Fitting an antibody to the surface of beta-L-arabinobiosidase

A protein surface made of polar side chains and exposed backbone is already well served by water, and a binder must repay the cost of displacing it. This was the problem posed to an antibody Fv by a patch of strands and loops on beta-L-arabinobiosidase (HypBA2) from Bifidobacterium longum subsp. longum.

Target sequence: TNVDSASKSTTNVAKDADVTGTTYAEKDTNYPAKNAVDGKTVMESFWGTKGSENKTDTLNIKFKDGKQKIDDIRLYFYQSSSSQTISGYAEPANYKLEYQKDDGTWAPIADQVRTPNYAGANYNRIQFTPVETTTIRVTFTPQAGMAVGVKEIEAYNT

Starting design: VH: QVQLVQSGAEVKKPGASVKVSCKAFGYTFTGYYLHWVRQAPGQGLEWVGWINPNSGDTNYAQKFQGRVTMTRDTSISTAYMELSRLRSDDTAVYYCARVRWGYDAFDIWGQGTMVTVSS VL: DIQMTQSPSSVSASVGDRVTIACRASQSISSYLNWYQQRPGKAPQLLIYAASSLQSGVPSRFSGSGSGTDFTLTINSLQPEDFATYYCQQSYYTPWTFGGGTKLEIK

All structures and changes in binding were computed predictions, and none was checked by experiment. HC and LC mark the antibody's heavy and light chains, each numbered sequentially, and residues without a prefix belong to the target.

In the starting model, HC Trp101 lay against Asn94, Arg114, Asn117 and Tyr118. LC Tyr32 covered Lys96, Glu98 and Pro108, while HC Asp104 formed a salt bridge with Lys96.

The first step, HC Y32H + LC T94R, was predicted to weaken binding greatly. HC Tyr32 had only grazed Asn117, and LC Thr94 had lacked a steady partner. The mutant could not be placed reliably on the target, and those sparse contacts did not explain why.

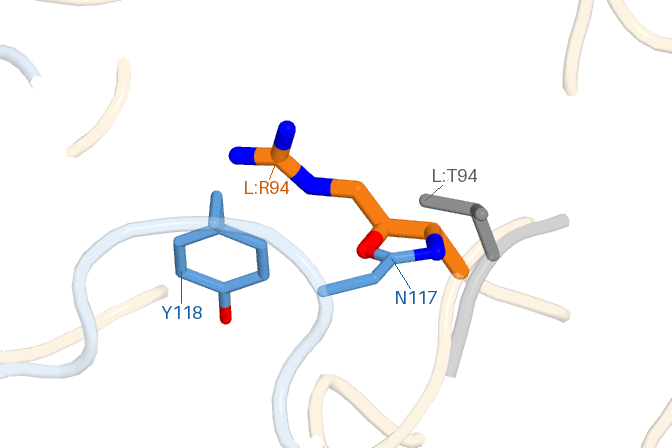
LC T94R near target Asn117 and Tyr118, with the old binder overlaid on the new pose, the old side chain gray, the new one orange and the target residues blue. In every panel, a dashed line is a polar contact in that particular model; a bond that most other predictions lack is treated as absent in the text.

LC W96Y, made alone on the starting design, was expected to hurt badly. The tryptophan had made no lasting target contact, yet tyrosine left the binding geometry uncertain. The larger ring may have supported neighboring loops in this background.

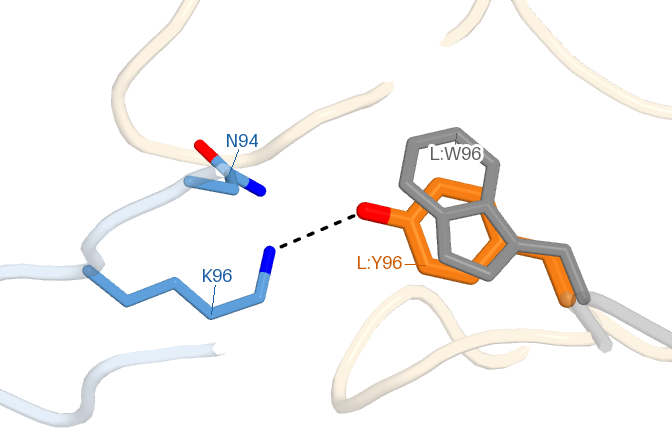
LC W96Y beside target Asn94 and Lys96.

HC Y32H + HC W101Y was predicted to destabilize the complex severely. It replaced the indole at the center of the heavy chain's contacts, and no dependable arrangement emerged. Lost ring area was a possible cause in this setting, but the two mutations were not separated.

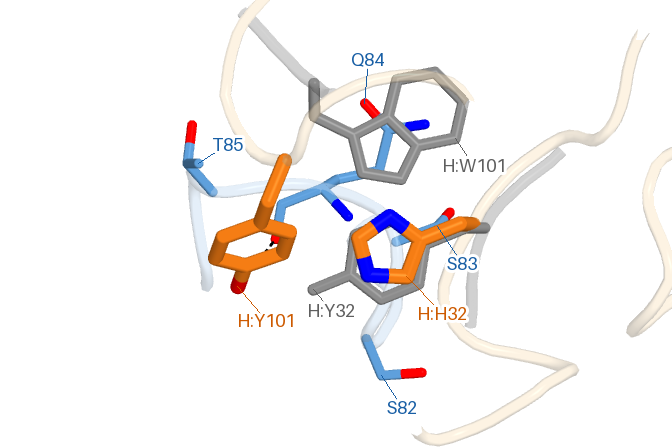
HC W101Y and HC Y32H near target Ser82, Ser83, Gln84 and Thr85, with the old binder overlaid on the new pose.

The variant HC N52Y + LC S30D + LC S91W was expected to be a much weaker binder than the start. LC Ser30 had hydrogen-bonded to Glu98, and the LC Ser91 backbone to Lys96. Aspartate might have repelled the glutamate, or tryptophan crowded the lysine, but the model was too uncertain to tell.

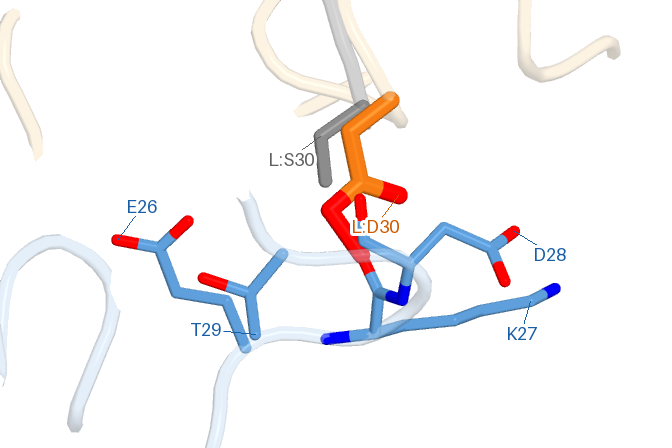
LC S30D near target Glu26, Lys27, Asp28 and Thr29, with the old binder overlaid on the new pose.

LC Q27E + LC S53R + LC Y92W was predicted to strengthen binding greatly. Where LC Tyr92 had brushed Lys96, tryptophan rested against both Lys96 and Thr139. A broad indole suits the methylene chain of lysine and the methyl group of threonine. LC Arg53 just reached Ala110, LC Glu27 found no partner, and the HC Gly31 backbone gained a hydrogen bond to Asn117. All three mutations were carried forward in the best design so far.

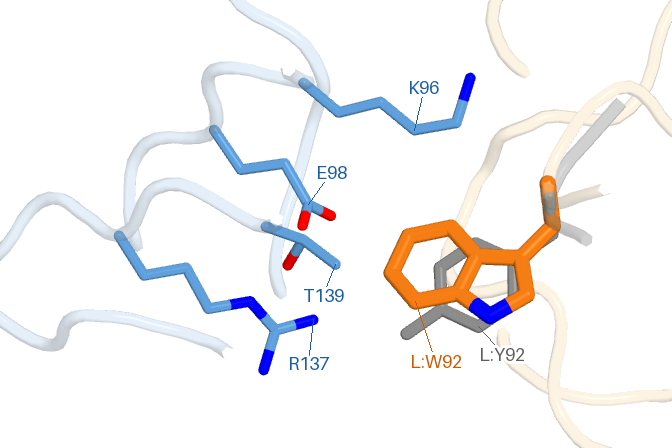
LC Y92W among target Lys96, Glu98, Arg137 and Thr139.

On that background, HC N54M + HC G102N + LC W92Q was expected to hurt severely. It removed the new indole and the HC Asn54 amide that had bonded to Tyr118, and added a side chain where glycine had skimmed the target. Without a trustworthy structure, any of these could have been responsible.

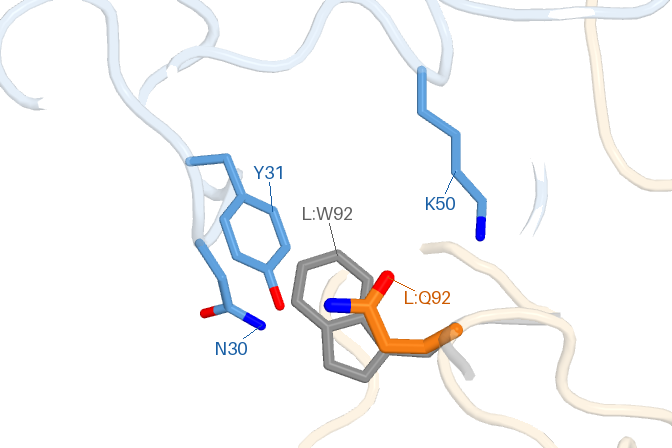
LC W92Q near target Asn30, Tyr31 and Lys50, with the old binder overlaid on the new pose.

The next step, HC Y32H + LC E27Q + LC W92Y, was predicted to weaken binding sharply. Again the antibody found no convincing placement. Of the residues replaced, only LC Trp92 had made substantial contact, suggesting that tyrosine covered Lys96 and Thr139 less well.

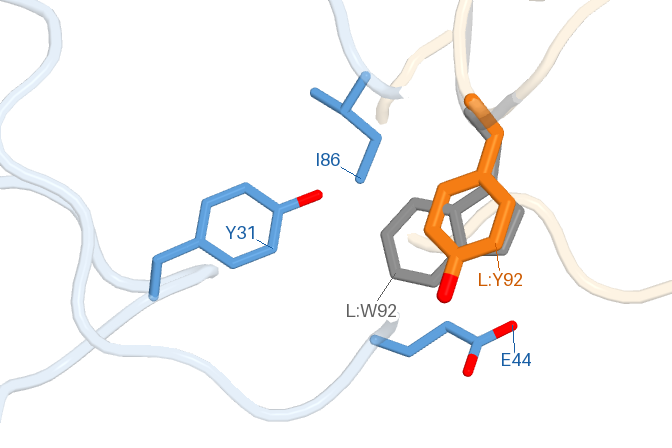
LC W92Y near target Tyr31, Glu44 and Ile86, with the old binder overlaid on the new pose.

HC Y32H + HC R100P + LC T94Y was expected neither to help nor to hurt and was not kept. LC Tyr94 lightly met Asn94, HC His32 drew away from Asn117, and HC position 100 stayed out of contact. The HC Gly31 bond to Asn117 and the packing of HC Asn54 against Tyr118 were lost, perhaps offsetting any gain.

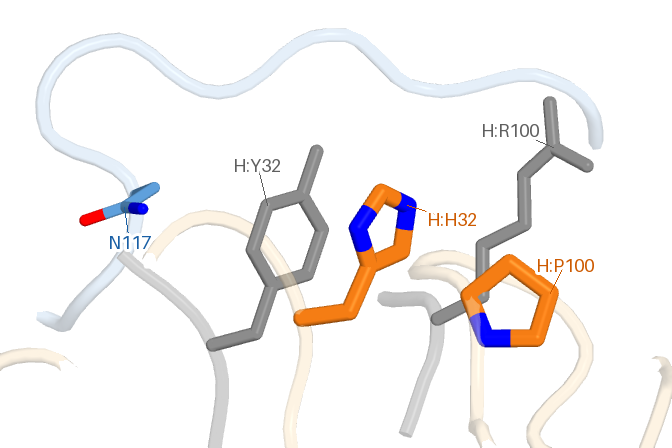
HC Y32H and HC R100P beside target Asn117.

The following step, HC Y32H + LC E27Q + LC R53S, was predicted to leave binding essentially unchanged, and the best design so far stood. Only faint contacts with Asn117 and Ala110 disappeared. Two of the three adopted mutations had been reversed without evident cost, which pointed to LC Trp92 as the likely source of the earlier gain.

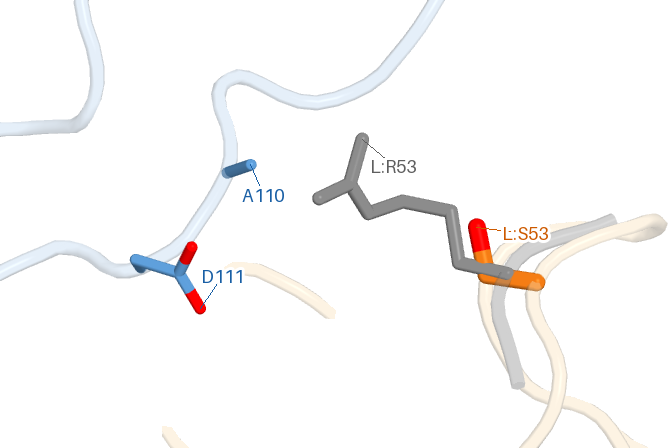
LC R53S beside target Ala110 and Asp111.

HC Y32H + LC T94Y + LC W96Y was predicted to stabilize the complex and became the best design so far. Unlike threonine, LC Tyr94 reached far enough to hydrogen-bond to Asn94 and lean on Thr141. LC Tyr96 grazed Asn94 and Lys96, and HC His32 grazed Asn117. HC Trp50 met Ala93 and HC Tyr103 bonded to the Ile109 backbone, although light-chain contacts with Trp106 and Pro108 were lost. Since LC W96Y alone had been expected to hurt, its effect apparently depended on its neighbors.

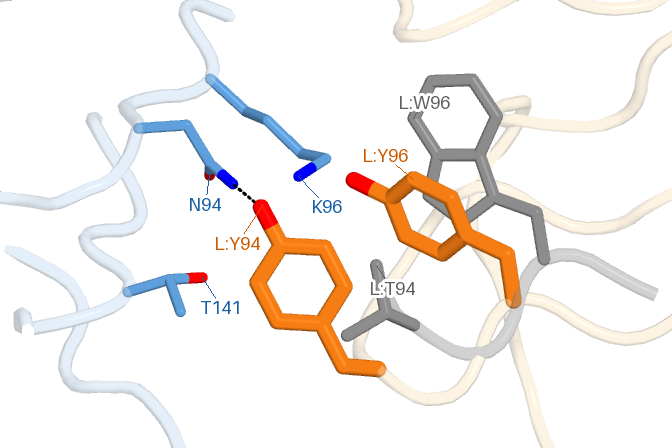
LC T94Y and LC W96Y beside target Asn94, Lys96 and Thr141.

LC Y93T was predicted to make little difference to binding and was set aside. Threonine gave up most of the ring's contact with Lys55 and Thr56. Heavy-chain contacts shifted too, and new ones from HC Thr30 and HC Asn52 to Tyr118 may have compensated.

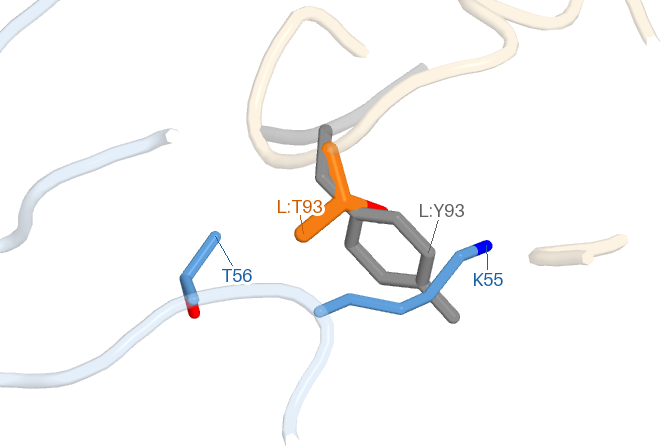
LC Y93T beside target Lys55 and Thr56.

The variant HC R100W + HC G102A was expected to bind about equally well and was not adopted. Alanine settled against Gln112 and tryptophan brushed it. HC Tyr103 and LC Ala50 gained contacts while HC Trp50 left Ala93, so a fuller interface brought no clear predicted benefit.

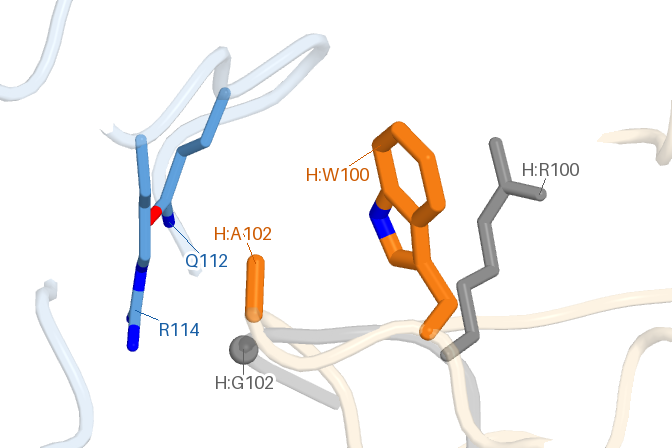
HC G102A and HC R100W beside target Gln112 and Arg114.

HC D57N + HC W101Y was predicted to strengthen binding greatly, and both mutations were kept. Tyrosine lay against Asn117 and Tyr118 as tryptophan had, and HC Asn57 retained a slight contact with Gln143 without the negative charge. HC Thr30 and HC Asn52 engaged Tyr118 and HC Tyr103 bonded to the Gln112 backbone, while HC Tyr33 and HC Asn54 lost hydrogen bonds. The smaller ring or the lost charge may have let the loops resettle. Given the earlier result with HC W101Y, any benefit from it probably depended on context.

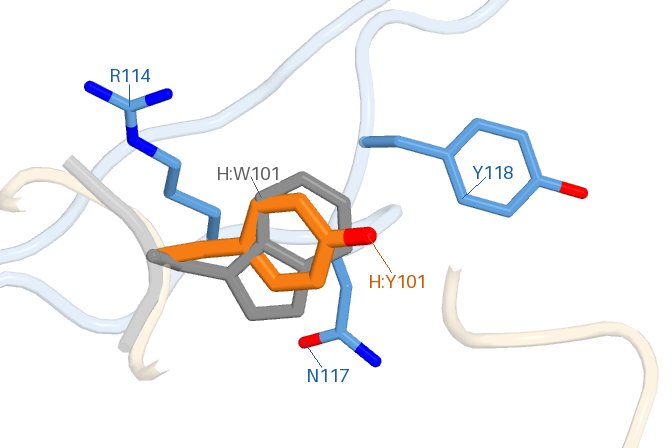
HC W101Y beside target Arg114, Asn117 and Tyr118.

HC Y33A + LC Y93A + LC Y94T was predicted to destabilize the complex greatly. It withdrew the rings that had covered Tyr118, Lys55, Thr56 and Thr141 and removed the hydrogen bond to Asn94. New hydrogen bonds to Tyr118 and Lys55 apparently could not make up for them.

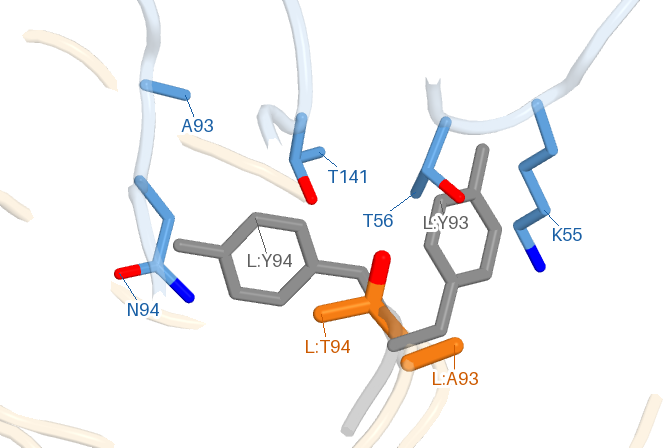
LC Y94T and LC Y93A among target Lys55, Thr56, Ala93, Asn94 and Thr141.

The best design overall carried HC Y32H + D57N + W101Y and LC Q27E + S53R + Y92W + T94Y + W96Y, and was expected to be a much stronger binder than the start.

Final design: VH: QVQLVQSGAEVKKPGASVKVSCKAFGYTFTGHYLHWVRQAPGQGLEWVGWINPNSGNTNYAQKFQGRVTMTRDTSISTAYMELSRLRSDDTAVYYCARVRYGYDAFDIWGQGTMVTVSS VL: DIQMTQSPSSVSASVGDRVTIACRASESISSYLNWYQQRPGKAPQLLIYAASRLQSGVPSRFSGSGSGTDFTLTINSLQPEDFATYYCQQSWYYPYTFGGGTKLEIK

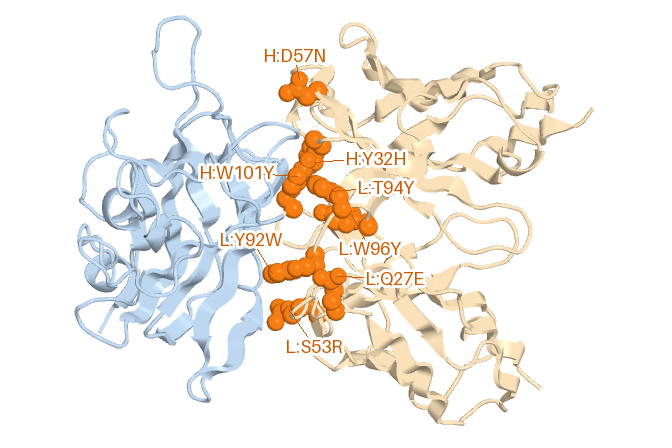
The whole final complex, with the target pale blue, the binder pale orange and side chains that differ from the start as orange spheres.

The predictions favored aromatic residues that could both cover this polar surface and hydrogen-bond to it. On the strands, these were LC Trp92 and LC Tyr32 around Lys96, and LC Tyr94, accompanied by LC Tyr96, at Asn94 and Thr141. On the loops, HC Tyr33 and HC Tyr101 held the region around Tyr118, while HC Tyr103 bonded to exposed backbone. LC positions 27 and 53 and HC position 100 appeared tolerant, and LC position 93 accepted threonine. Though drawn from combined mutations, the predictions argued against shrinking LC Trp92, removing several interface tyrosines together, or placing an acid by Glu98 along with bulk at LC position 91.